# Reading a minibinder interface on uracil phosphoribosyltransferase

The binder covered an exposed β-strand edge on a bacterial uracil phosphoribosyltransferase, along with nearby loops and one face of a helix. Its third strand paired with that edge, backbone to backbone, leaving side chains to work on either side. All structures and binding effects described here were predicted by computation, and none was measured.

Target sequence: MNKNIHISKHPLVLDKISRLRDKKTSVAEFRRLMGEVSLLLAHDALLNAKVKNVRVRTPIGFASARALSHDIIFTAILRAGLGMLDGLVKLCPEAKLAHIGIYRDEETLKPVKYYVRLPKILKNSLVVVLDPMLATGGSAVEAVEILKSRGAENICFIGLIAAKEGVRRLSAAHPDLPIYLGTVDSKLNKNGYIIPGLGDAGDRMFGTY

Starting binder, the first baseline: MNEKVLEMLKELKRKYPAVDFMEQGGFVYILPAINKSDEVLEFIIRTSTADEIAETGRYEKLWKLLEEAFLDVLKLMQ

## Round 1: E42D + R46K

On the binder's third strand, Glu42 formed a salt bridge with target Arg150 and lay against Val116, while Arg46 paired with target Glu145. With both mutations included, predicted binding fell far below the baseline. The variant could not be placed reliably, so its contacts were unknown. Both charges were preserved, so reach or geometry may have mattered.

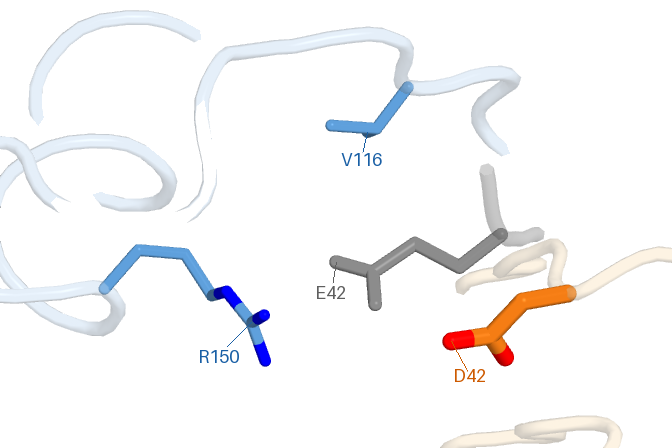
E42D overlaid on the earlier pose near target Val116 and Arg150, with the old side chain gray, the new one orange and target residues blue. The close-ups each come from a single predicted structure, whose polar contacts are dashed; the discussion ignores those that don't recur across predictions.

## Round 2: Y29R + E39Y

Tyr29, on the binder's second strand, hydrogen-bonded to target Ser149 and leaned on Arg150; Glu39, on the third, bridged to target Arg117. The computed verdict was strongly beneficial, and this variant became the baseline. Tyr39 lay across target Arg117, Leu118 and Pro119 and hydrogen-bonded to the Leu97 backbone. That broad fit plausibly outweighed placing Arg29 against the similarly charged target Arg150, though neither mutation was tested alone.

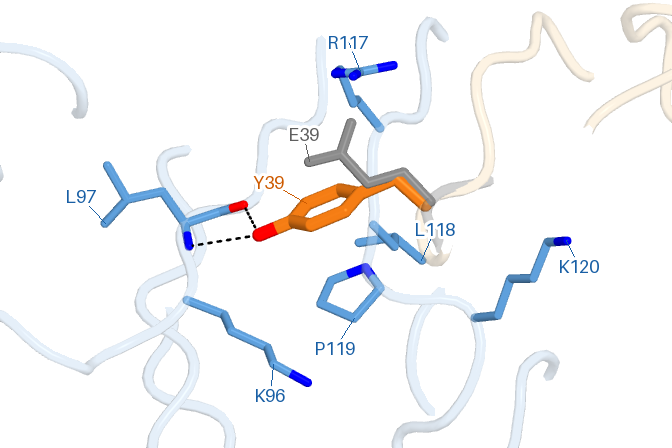
E39Y among target Leu97, Arg117, Leu118 and Pro119.

## Round 3: I45A + L76Y

The binder's strand residue Ile45 rested on target Lys113, and Leu76, in its third helix, on target Tyr115. Taken together, the mutations appeared to disfavor modelled binding. Tyr76 kept the helix contact, but Ala45 only grazed target Val112, suggesting a cost from lost packing.

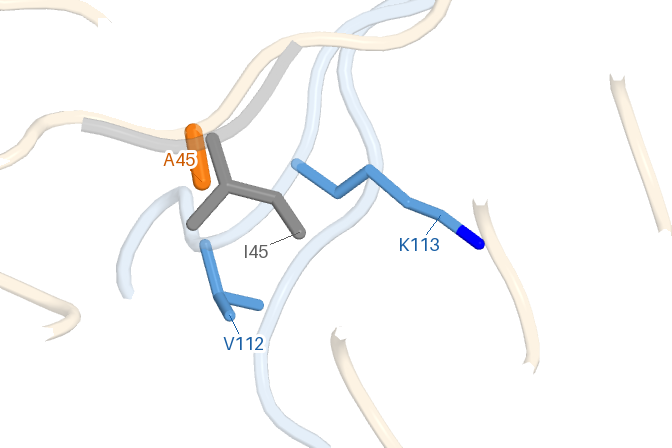
I45A beside target Val112 and Lys113.

## Round 4: E42F + L76M

Binder Glu42 engaged target Val116 and Arg150, and Leu76 touched target Tyr115. Carrying this pair, the binder was predicted to underperform the baseline badly. Phe42 and Met76 kept those neighbors, but the salt bridge was gone, as was a hydrogen bond from binder Asn35 to target Lys120. A ring was probably a poor substitute for the charge.

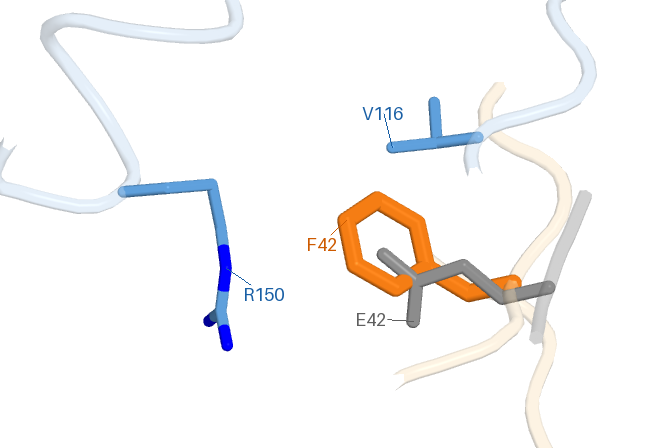
E42F beside target Val116 and Arg150.

## Round 5: I44W + A69Q

Ile44, on the pairing strand, nestled among target Tyr114, Val116 and Ile146; the binder's helical Ala69 brushed target Lys113. The prediction came back detrimental. Gln69 made fuller contact, and Trp44 extended to target Arg150, which lost its bridge to binder Glu42. The indole may have crowded that ion pair.

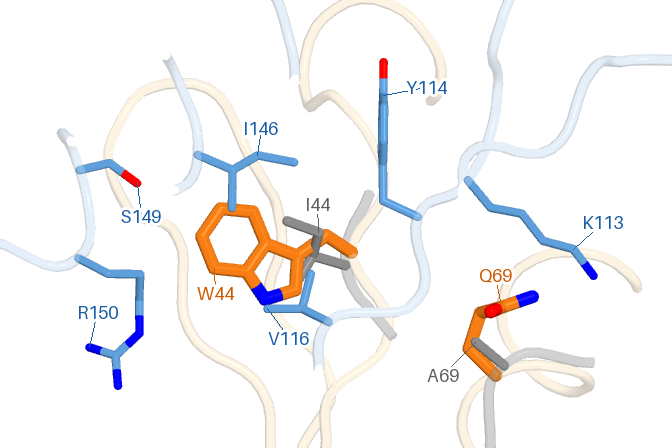
I44W + A69Q with target Lys113, Tyr114, Val116, Ile146 and Arg150.

## Round 6: R46W + L76Y

In this baseline, binder Arg46 bridged to both target Glu142 and Glu145, while Leu76 met target Tyr115. As a pair, the mutations appeared to weaken predicted binding. Tyr76 kept its partner, and Trp46 packed against and hydrogen-bonded to target Tyr114, apparently too little to repay the lost salt bridges.

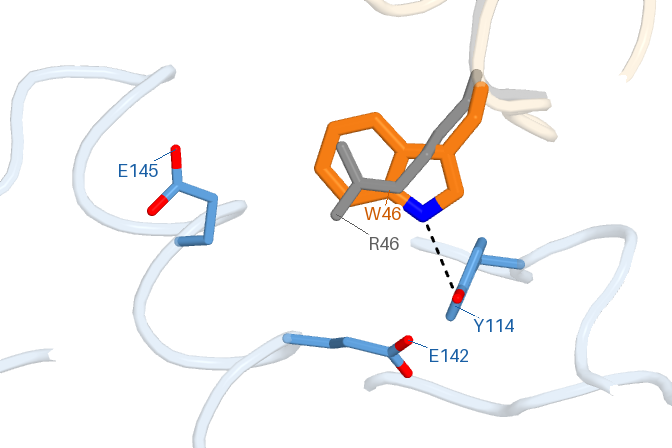
R46W near target Tyr114, Glu142 and Glu145.

## Round 7: Y39A + E42Q

Binder Tyr39 covered target Arg117 through Pro119 and bonded to Leu97, and Glu42 paired with target Arg150. With these substitutions, the binder was expected to trail the baseline by a wide margin. Ala39 hardly reached its patch, and Gln42 retained only its backbone bond to target Val116. Either loss could have contributed.

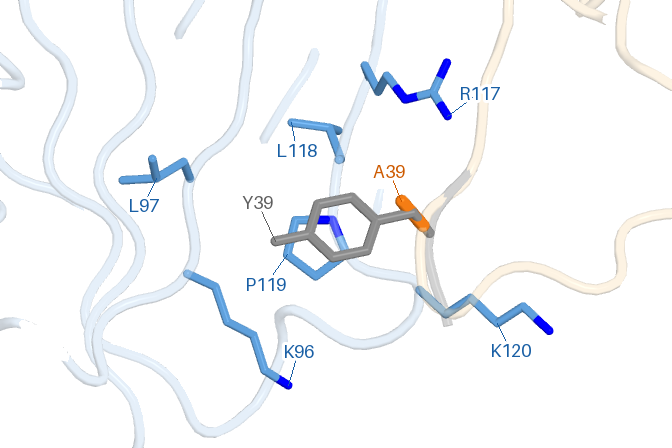
Y39A with target Leu97, Arg117, Leu118 and Pro119.

## Round 8: I44Y + K61H

Binder Ile44 occupied the hydrophobic patch around target Val116, and Lys61, in the third helix, bridged to target Asp105 and Glu107. The modelled effect was severely detrimental. Tyr44 reached target Arg150, and His61 made just a hydrogen bond to target Asp105. Excess bulk at position 44 was again a suspect.

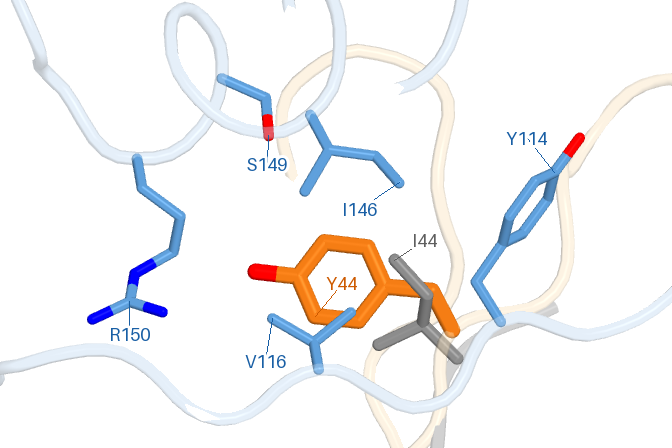
I44Y among target Tyr114, Val116, Ile146 and Arg150.

## Round 9: R46N + L76W

Binder Arg46 held the two glutamates of the target helix, and Leu76 sat on target Tyr115. Jointly, these mutations appeared to disfavor computed binding sharply. Trp76 preserved its contact, whereas Asn46 merely skimmed target Val112 and Glu142. A short, neutral amide probably could not serve this acidic patch.

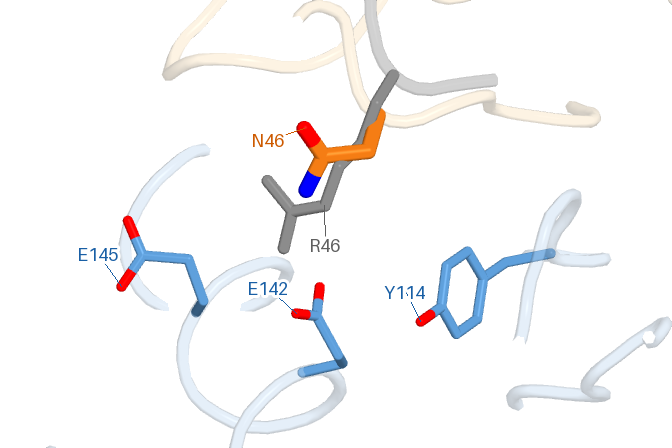
R46N near target Tyr114, Glu142 and Glu145.

## Round 10: V40Q + K61E

The binder's strand residue Val40 shared a backbone bond with target Leu118 and touched Lys120; Lys61 paired with the target's acidic loop. With both changed, predicted binding tracked the baseline closely, and the baseline stayed. Gln40 kept the backbone bond, while Glu61 made no lasting contact. The Lys61 bridges thus seemed dispensable, pointing toward Tyr44 as the trouble in round 8.

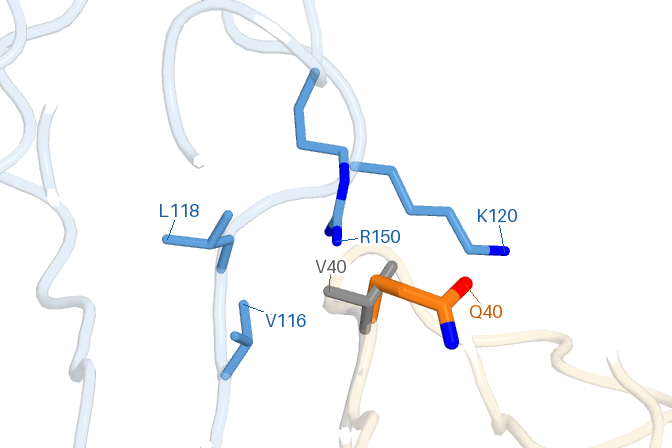
V40Q near target Leu118, Lys120 and Arg150.

## Round 11: L41E + L76I

Leu41, on the pairing strand, only grazed target Val116 and Arg117, while binder Leu76 contacted target Tyr115. The calculation judged the variant beneficial, and it became the baseline. Glu41 hydrogen-bonded to target Tyr115 and lay against both it and Arg117; Ile76 had no persistent contact. The added polar contact seemed the likelier source of the gain.

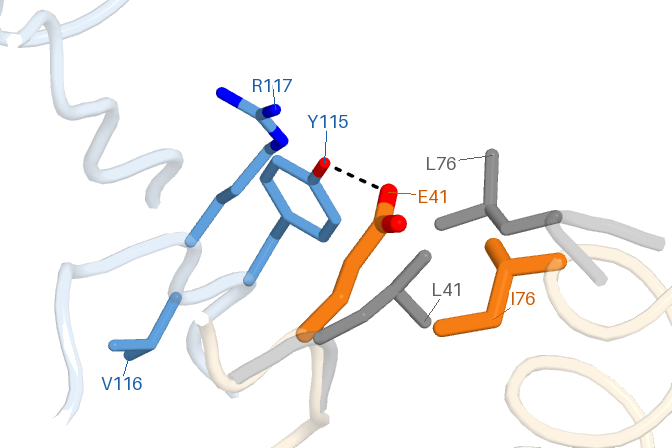
L41E + L76I with target Tyr115, Val116 and Arg117.

## Round 12: F27I + E41D

Phe27, on the binder's second strand, covered target Tyr114, Glu145 and Ile146, and Glu41 engaged target Tyr115 and Arg117. In combination, the mutations appeared to reduce predicted affinity. Asp41 kept the hydrogen bond and even gained a salt bridge to target Arg117, but Ile27 touched only target Ser149, and binder Ile44 lost target Ile146. Poorer packing against the helix may have dominated.

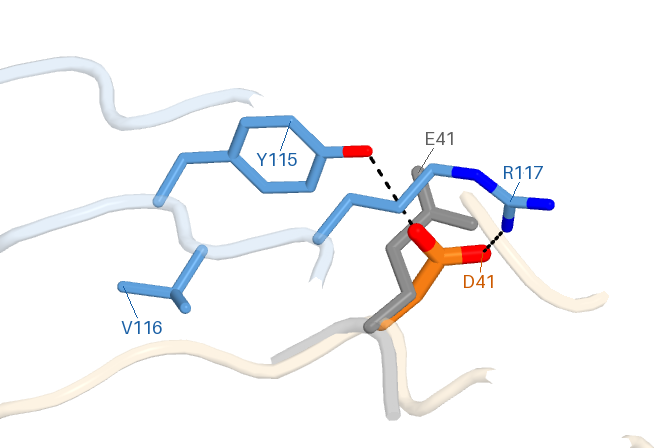
E41D beside target Tyr115, Val116 and Arg117.

## Round 13: V40Y + T49V

Binder Val40 lay against target Leu118 and Lys120, and Thr49, in the second helix, scarcely met target Val112. With this pair included, the binder was expected to perform much like the baseline, which was retained. Tyr40 kept the backbone bond and the lysine contact, and Val49 remained peripheral, suggesting two tolerant positions.

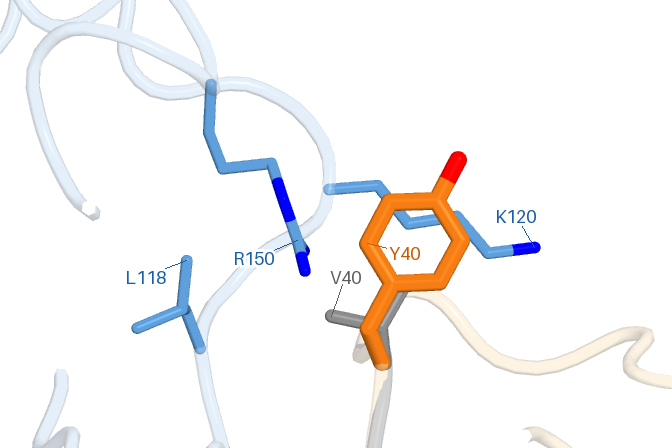
V40Y near target Leu118, Lys120 and Arg150.

## Round 14: E42M + I44W

Binder Glu42 bridged to target Arg150, next to Ile44 on target Tyr114, Val116 and Ile146. The computed verdict was unfavorable. Both backbone bonds survived, but Met42 offered no charge, and Trp44 again pressed on target Arg150. As in round 5, the missing salt bridge was a plausible cause.

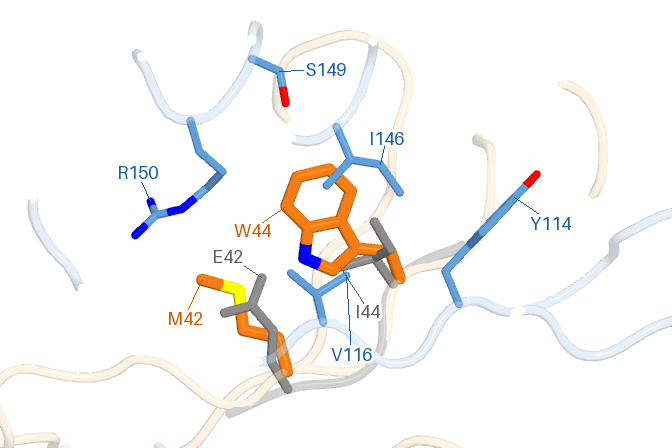
E42M + I44W among target Tyr114, Val116, Ile146 and Arg150.

## Round 15: Y39D + I44A

Binder Tyr39 spanned target Arg117 through Pro119, and Ile44 filled the patch around target Val116. Taken as a unit, the mutations appeared to impair modelled binding. Asp39 formed a salt bridge with target Arg117, while Ala44 kept only its backbone bond to target Tyr114. The new ion pair presumably could not offset the packing lost at both sites.

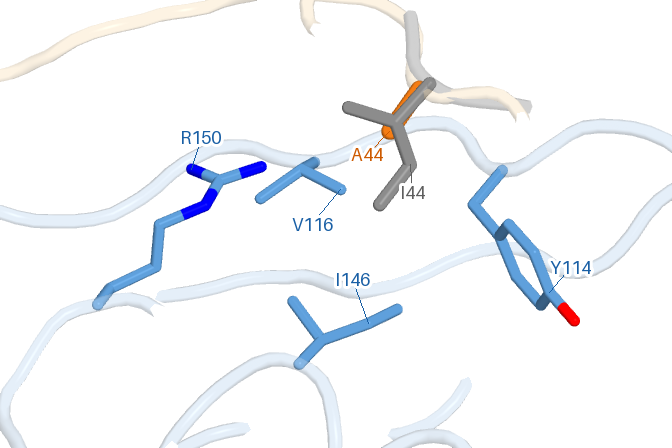
I44A facing target Tyr114, Val116 and Ile146.

## Round 16: E42I + I44Q

Binder Glu42 and Ile44 held target Arg150 and the adjacent hydrophobic patch, respectively. With both replaced, predicted binding dropped far below the baseline. Ile42 made only its backbone bond, Gln44 lost target Ile146, and binder Glu41 lost its hydrogen bond to target Tyr115. Reversing the polar and nonpolar pattern likely mismatched both sites.

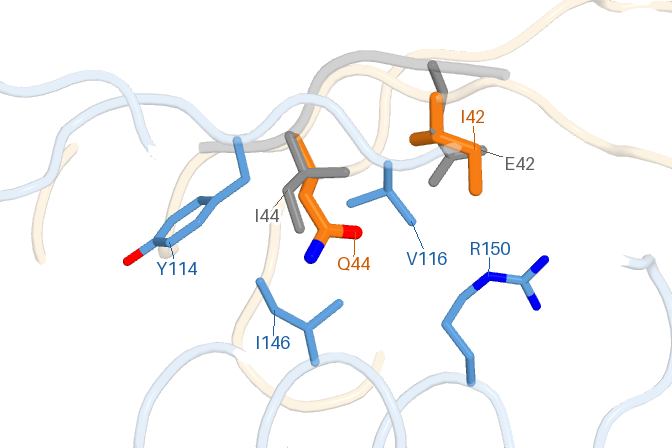
E42I + I44Q with target Tyr114, Val116, Ile146 and Arg150.

## The best design and what the target wants

The round 11 variant, carrying Y29R + E39Y + L41E + L76I, ranked highest, with predicted binding far better than the start.

Final sequence: MNEKVLEMLKELKRKYPAVDFMEQGGFVRILPAINKSDYVEEFIIRTSTADEIAETGRYEKLWKLLEEAFLDVLKIMQ

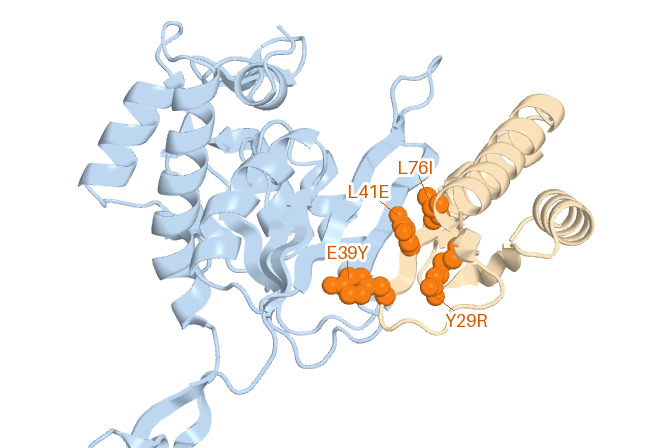
The final complex, with the target pale blue, the binder pale orange and side chains that differ from the start as orange spheres.

Because mutations came in pairs, preferences at single positions remained inferences. The predictions favored a binder strand paired along target Tyr114, Val116 and Leu118. On one face, they favored tyrosine at binder position 39 to cover target Arg117 through Pro119, and glutamate at 41 to reach target Tyr115. On the other, they favored glutamate at 42 for target Arg150, isoleucine at 44 for the hydrophobic patch, and arginine at 46 for target Glu142 and Glu145. Binder Phe27 and Ile45 supplied supporting packing, while positions 40, 49 and 61 showed some tolerance.

The changes to avoid, by these predictions, were shortening or neutralizing binder Glu42, replacing Arg46, removing the ring at 27 or 39, and making position 44 aromatic, tiny or polar.